Engineer: What surface does this minibinder cover on its target, an M23 family metallopeptidase from Micrococcales?

Target: MRNVWRAVAAFVMAASGAFGGGAAGPGSSTTAPATGFGWPLQPKPAVLRGFEPPPQPWAAGHRGVDLSATVGQPVLAAGAGTVSFSGVIAGRGVLAIQHADGRRTTYEPVTDRDPKGTVESRGDRLGSVEAGTHCGSQPCLHWGLLVGPDEYRDPLKLVEVRRVRLLPLG

Starting binder: MVDFKDFFVGMELVLDYEEGFETFEDYEKAVKSVLKEVGDYVLTEEQIKKIEKYYNENKKKGKWTLSKLSEFVVKVVNN

A model of the two together, with the target as the first chain:
């Protein structure tokens, strides 16, 4: 079952916008994303599995992205907000931030977590990457973006660096 | 009393991370884990049967949403 998702993730990652290679700098802070969000890990992590929206609300899919990490690595607030959830579910630490624009970002598995109600600035430490098996033997952080109740979107859109191009058609 | 907002957010975080709730067994495990975390609550067998019936009915009718099922769970627990 899990092997099927690797093929889908590879296709999604190929569509990610870093292919102008030299055009997108590494996750360096020299160019802030237009969204006021940044990566939840430093240095800029590899994306191990991309966003794969499920065909039905209950169905299998990937409702966030999996980012390469090391156990104990600081997990950083992707944007300013307030911790809206911090607890242990199914034996793993989980944290969510409510942002002023109505969206939420999610982080799991995370240990040594800031408590619910903590006010965070972008880049503040939320906790540490927890050991887990979500990505097999490779430690990872599952990072999610919610734009409404049970309404998931690709969090990579928060950190894509894009150039606005005027395309002269004539 | 279990707070709906806390329960619903917990369910979103499970669904966010997991491979979905394709069976009631998967959904039930998530519900139990979240109720323990947000309310230190353990479902009775009668409550589980009510929740299972509601899960199956809404899935069959194409009316399954996480919020609708979560509202029902909290209603069952807080009665």
């Amino acid at each position: 079952m899990r092997n099927v998702w690797r093929a889908v993730a590879a296709f999604v990652m190929a569509a990610s916008g870093a292919f102008g290679g030299g055009a997108a700098g590494p996750g360096s802070s020299t160019t802030a994303p237009a969204t006021g969000f940044g990566w939840p890990l430093q240095p800029k992590p590899a994306v191990l599995r991309g966003f794969e929206p499920p065909p039905q609300p209950w169905a299998a899919g990937h409702r966030g992205v999996d980012l390469s990490a090391t156990v104990g690595q600081p997990v950083l607030a992707a944007g300013a907000g307030t911790v809206s959830f911090s607890g242990v579910i199914a034996g793993r630490g989980v944290l969510a931030i409510q942002h002023a624009d109505g969206r939420r970002t999610t982080y799991e598995p995370v240990t040594d977590r800031d408590p619910k109600g903590t006010v965070e600035s972008r880049g503040d430490r939320l906790g540490s990457v927890e050991a887990g098996t979500h990505c097999g033997s490779q430690p990872c952080l599952h990072w999610g973006l919610l734009v409404g109740p049970d309404e998931y979107r690709d969090p990579l859109k928060l950190v894509e660096v894009r150039r606005v191009r005027l395309l002269p058609l004539g | 009393m279990v707070d709906f907002k806390d329960f619903f957010v917990g369910m979103e975080l499970v669904l966010d991370y997991e491979e979905g709730f394709e069976t009631f067994e998967d959904y039930e495990k998530a519900v139990k884990s979240v109720l323990k975390e947000v309310g230190d609550y353990v479902l009775t067998e009668e409550q589980i049967k009510k929740i299972e019936k509601y899960y199956n009915e809404n899935k069959k009718k194409g009316k399954w949403t996480l919020s609708k099922l979560s509202e029902f769970v909290v209603k069952v627990v807080n009665n």

Analyst: It covers a sheet of strands and the loops around it. Binder helix 1 lies across target F85, V94, H142 and Y152, helix 2 meets the stretch from F85 to A90, and two binder loops reach target W58. All structures and binding effects here are computed predictions, with no measurement behind them.

Engineer: What happens with F21I and E22Y, in the loop after helix 1?

Analyst: Predicted binding is weaker than for the starting design. Binder F21 makes a backbone hydrogen bond with target W58, which I21 hardly reaches. E22 lies against target W58, A59 and A60 and bonds to the A60 backbone, whereas Y22 only rests on A60. The hold on this target loop seems to loosen, though either edit could be responsible.

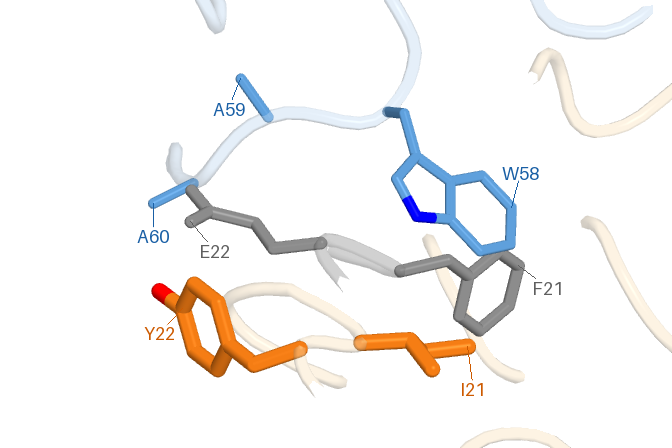
F21I and E22Y near target W58, A59 and A60, with old side chains gray, new ones orange and target residues blue. Only one of the repeated predictions is pictured each time, with dashes for its possible hydrogen bonds; the discussion ignores those that don't recur across predictions.

Engineer: And E12D in helix 1, with W64Y in the loop before helix 4?

Analyst: The pair is expected to hurt. D12 keeps the salt bridge to target R104, but loses the hydrogen bond to the target D150 backbone and sits near that residue's like charge. Y64 only grazes target W58, where tryptophan covers both P57 and W58. Either could cost affinity, and the starting design remains the current lead.

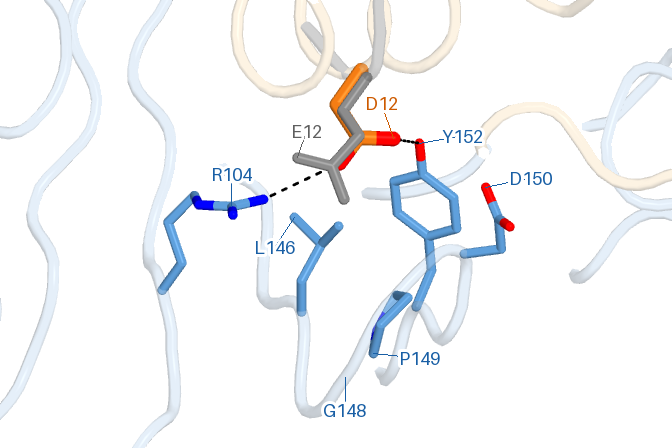
E12D beside target R104, L146, D150 and Y152.

Engineer: What about K5E, early in helix 1?

Analyst: Predicted affinity increases, and this candidate becomes the current lead. Neither side chain touches the target steadily. Elsewhere, binder F8, L13 and V14 gain contacts with target D150, E108 and I89, respectively. Reversing the charge may settle the helix or suit target R104, but that is inference.

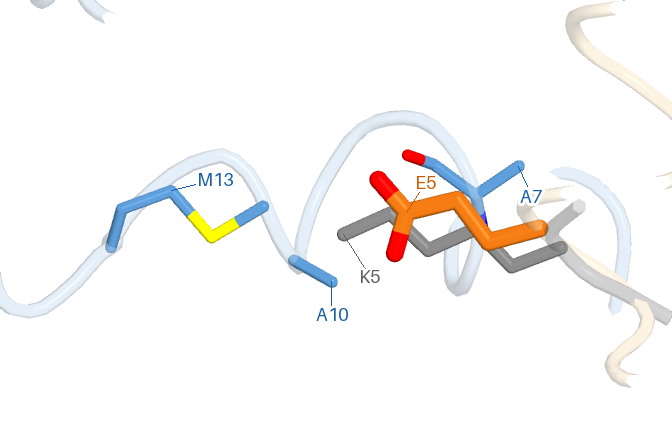
K5E with target A7, A10 and M13.

Engineer: Next door, how does F4I fare?

Analyst: It is predicted to be tolerated, with no gain, so F4 stays. Neither hydrophobic side chain has a lasting contact with the target.

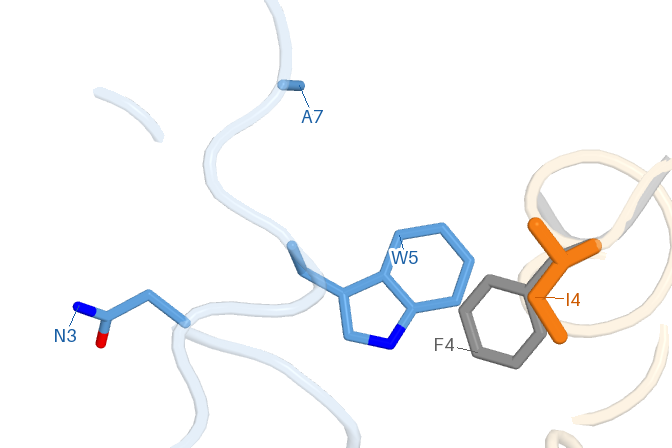
F4I with target N3, W5 and A7.

Engineer: What does E12R do?

Analyst: Predicted affinity decreases sharply. Binder E12 pairs with target R104, lies against L146 and D150, and makes hydrogen bonds with the D150 backbone and Y152. Arginine keeps only a contact with Y152. A long, positive side chain probably cannot settle beside the equally positive R104.

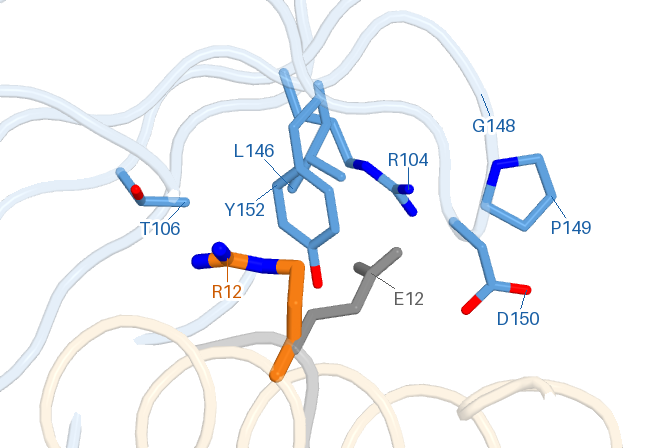
E12R among target R104, L146, D150 and Y152.

Engineer: And F21I by itself?

Analyst: It is predicted to be severely damaging. The backbone bond to target W58 survives, so the direct contact does not explain the drop. Binder F8, E12 and L13 each lose a contact, which suggests that the phenylalanine ring helps position helix 1 in a way branched isoleucine cannot.

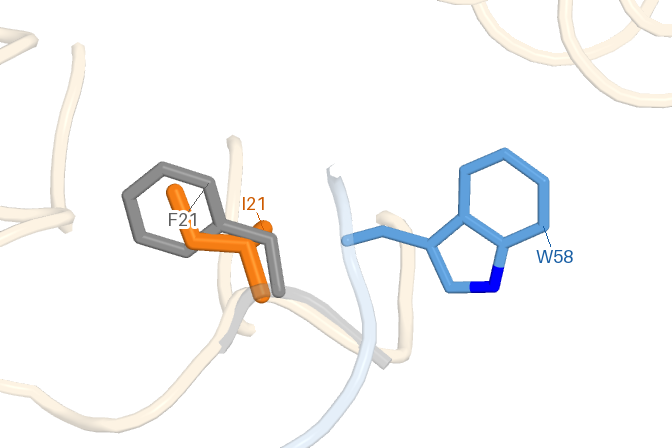
F21I next to target W58.

Engineer: How about E5F?

Analyst: This candidate is predicted to bind more weakly. Neither residue holds a steady target contact, so the interface offers no clear reason. With glutamate ahead of both lysine and phenylalanine, the negative charge may be what counts.

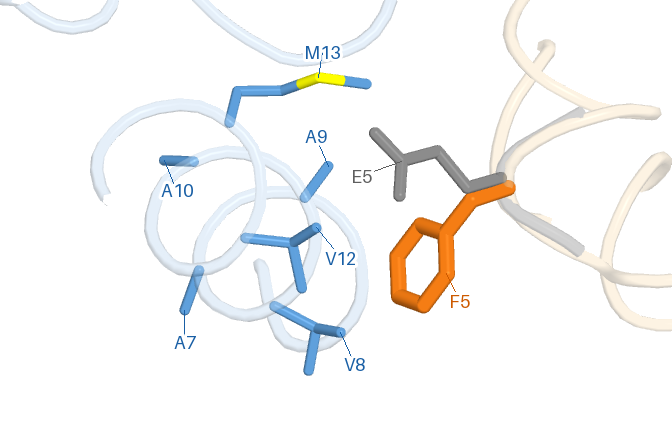
E5F with target A7, V8, A10 and M13.

Engineer: What comes of E12Q with V14S, both in helix 1?

Analyst: Together they are predicted to be advantageous, and both enter the current lead. Q12 trades the salt bridge with target R104 for a hydrogen bond, keeps its L146 and Y152 contacts, and bonds to the backbone of P149 instead of D150. Glutamine has glutamate's reach without its charge, which may suit a site between R104 and D150. V14 rests on target I89, while S14 only brushes I89 and R92. The credit cannot be divided between them.

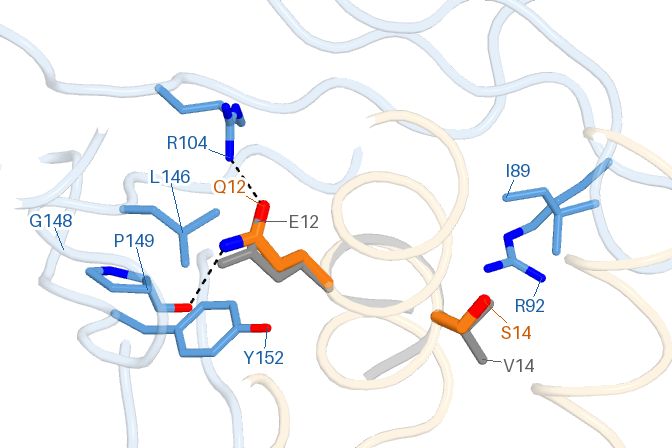
E12Q and V14S with target I89, R92, R104, L146, P149 and Y152.

Engineer: What about E19G, in the loop after helix 1?

Analyst: Predicted binding is essentially unchanged, and E19 stays. The salt bridge to target R49 disappears, while the glycine backbone bonds with target G61 and R63. Those bonds may compensate, or the bridge may be worth little.

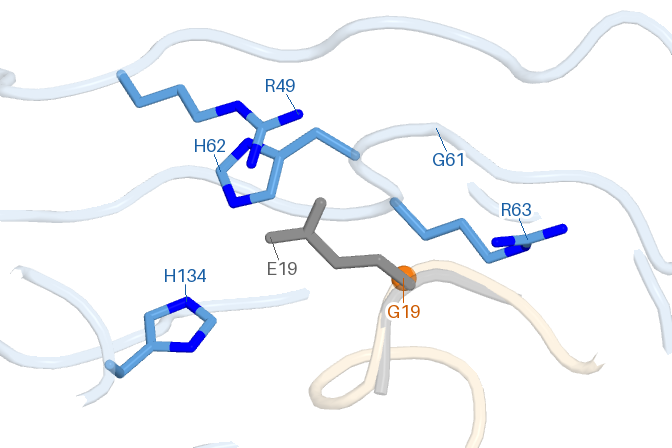
E19G near target R49, G61 and R63.

Engineer: And D16S, in helix 1?

Analyst: The candidate is predicted to bind more tightly and takes over as the current lead. Aspartate bonds to target H142 but sits close to the negative E108. Serine still bonds to H142 and touches Y152, and it adds hydrogen bonds involving the target R63 backbone and its own. A small, neutral hydroxyl probably supplies the bonding without the repulsion.

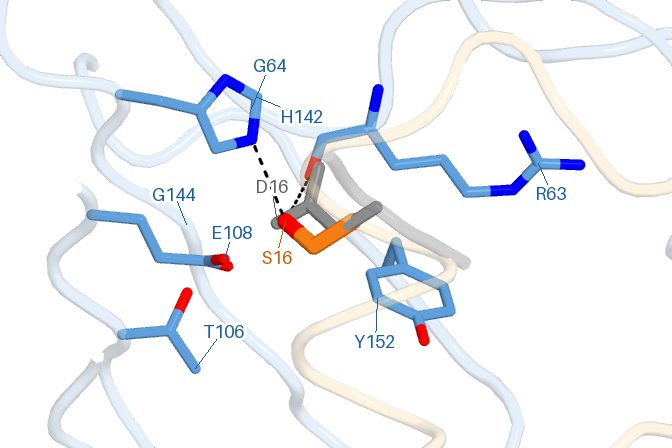
D16S among target R63, E108, H142 and Y152.

Engineer: How do Y17E in helix 1 and L66R in helix 4 fare together?

Analyst: Predicted binding is far weaker. The Y17 ring lies against target R92, E108, H134 and H142, whereas glutamate holds only H134. R66 keeps the backbone bond to target D150 and adds a salt bridge there, plus a hydrogen bond to Y152. Losing the ring is the likelier cause, though neither edit appears alone.

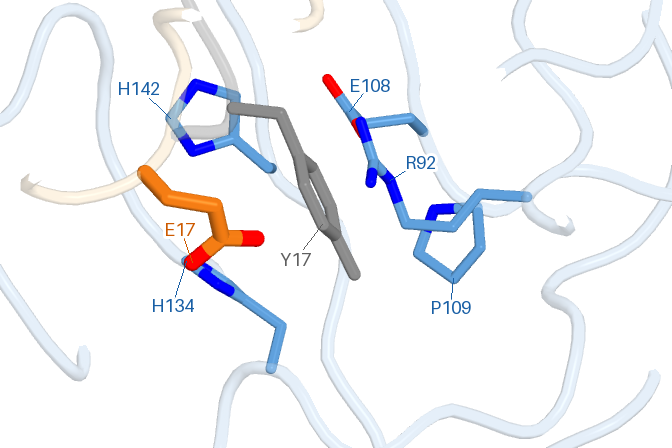
Y17E with target R92, E108, H134 and H142.

Engineer: What does L13I change?

Analyst: Predicted affinity holds level, so leucine is kept. Both side chains sit on target F85, V94, A96 and T106, and isoleucine exchanges E108 for I89. This largely hydrophobic patch appears to accept either shape.

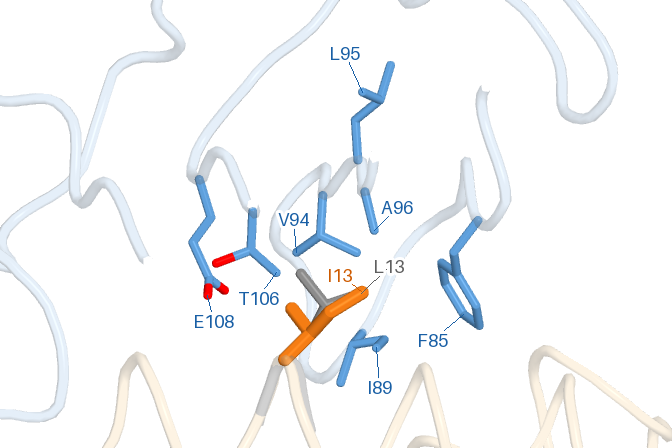
L13I over target F85, I89, V94, A96 and T106.

Engineer: What about E19G now that S16 is in place?

Analyst: Again it is predicted to be tolerated without benefit, and is not adopted. Glycine gives up the bridge to target R49 and a backbone bond with A60, keeps the one with G61, and adds one to R63.

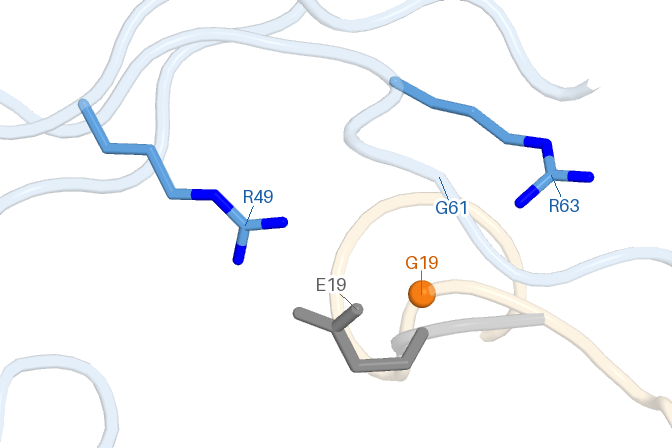
E19G beside target R49, G61 and R63.

Engineer: And E37W, in helix 2?

Analyst: It is expected neither to help nor to hurt, so E37 remains. Both residues lie along target G87 and V88. Tryptophan loses the hydrogen bond to the V88 backbone but reaches F85, plausibly an even trade.

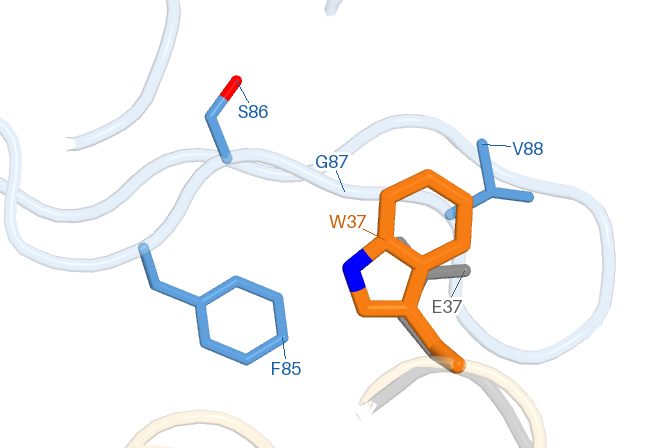
E37W along target F85, G87 and V88.

Engineer: What is the effect of W64R?

Analyst: Predicted affinity decreases. Tryptophan covers target P57 and W58, but arginine touches only W58, and binder E22 and K59 no longer rest against that residue. The broad ring seems to organize this cluster, which would also fit the earlier candidate containing W64Y.

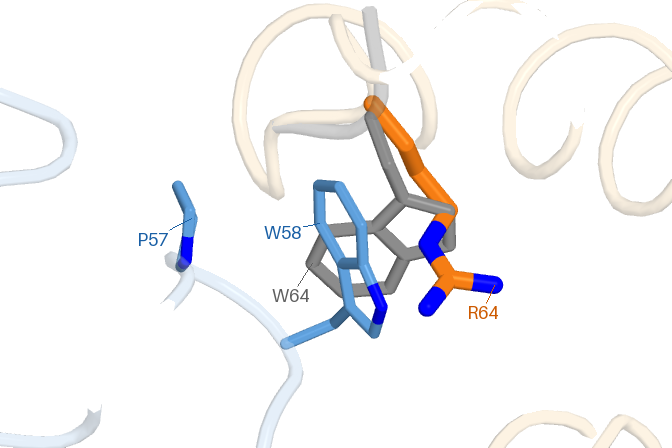
W64R against target P57 and W58.

Engineer: How does L66I do?

Analyst: Predicted binding stays about the same, and L66 is retained. Its hydrogen bond to target D150 comes from the binder backbone, which isoleucine supplies equally well.

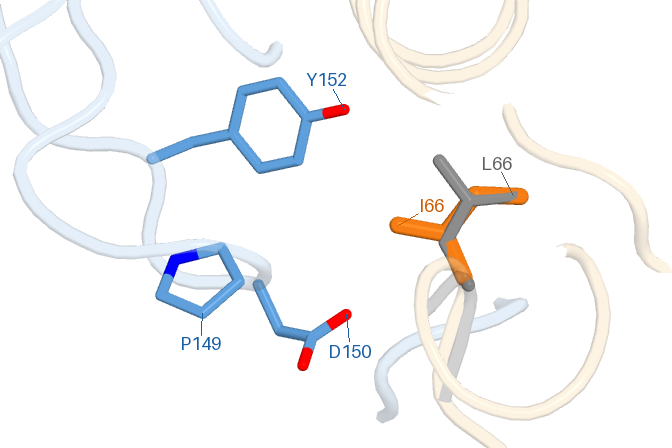
L66I near target P149, D150 and Y152.

Engineer: And E19K?

Analyst: The charge reversal is predicted to be tolerated, with no advantage. Lysine loses the bridge to target R49 and the backbone bonds with A60 and G61, and only skims that loop and R63. As with glycine, these losses appear to cost little.

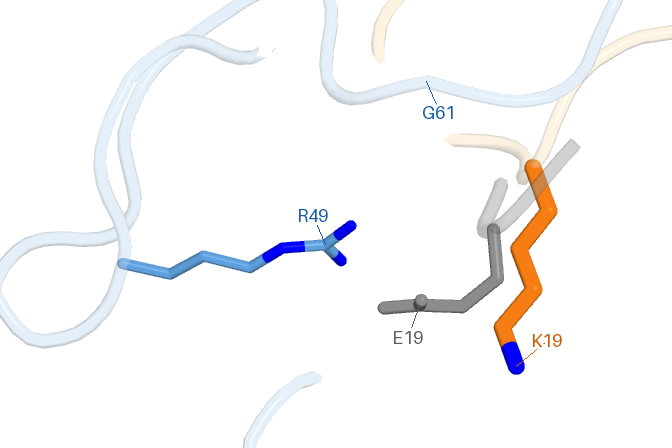
E19K near target R49 and G61.

Engineer: Which design comes out best overall?

Analyst: The one carrying K5E, E12Q, V14S and D16S. It is predicted to bind far more tightly than the starting design, with a confidently modelled interface in which binder E5 forms a salt bridge with target R104.

Final binder: MVDFEDFFVGMQLSLSYEEGFETFEDYEKAVKSVLKEVGDYVLTEEQIKKIEKYYNENKKKGKWTLSKLSEFVVKVVNN

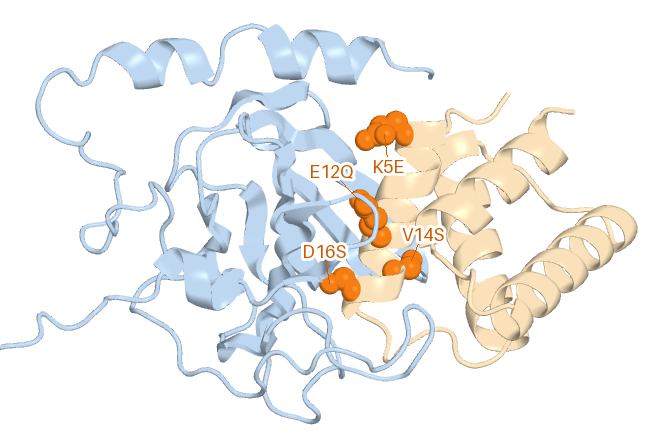
The whole final complex, with the target pale blue, the binder pale orange and side chains that differ from the start as orange spheres.

Engineer: So what does this target want from a binder?

Analyst: The predictions favor a helix 1 that pairs hydrophobic packing with neutral hydrogen bonding. That means leucine or isoleucine at binder position 13, over target F85 and V94, and a small polar serine at 16, by target H142 and E108. Glutamine at 12, bonding to target R104, is favored together with serine at 14, and glutamate is preferred at 5.

They also favor keeping the binder's aromatic residues: F21 and W64 at the target W58 loop, and probably Y17 against target R92 and H134. Binder positions 4, 19, 37 and 66 accept the single edits described, without predicted gain. The things to avoid are arginine at 12, a negative charge at 16 beside target E108, and replacing those rings with branched or charged side chains.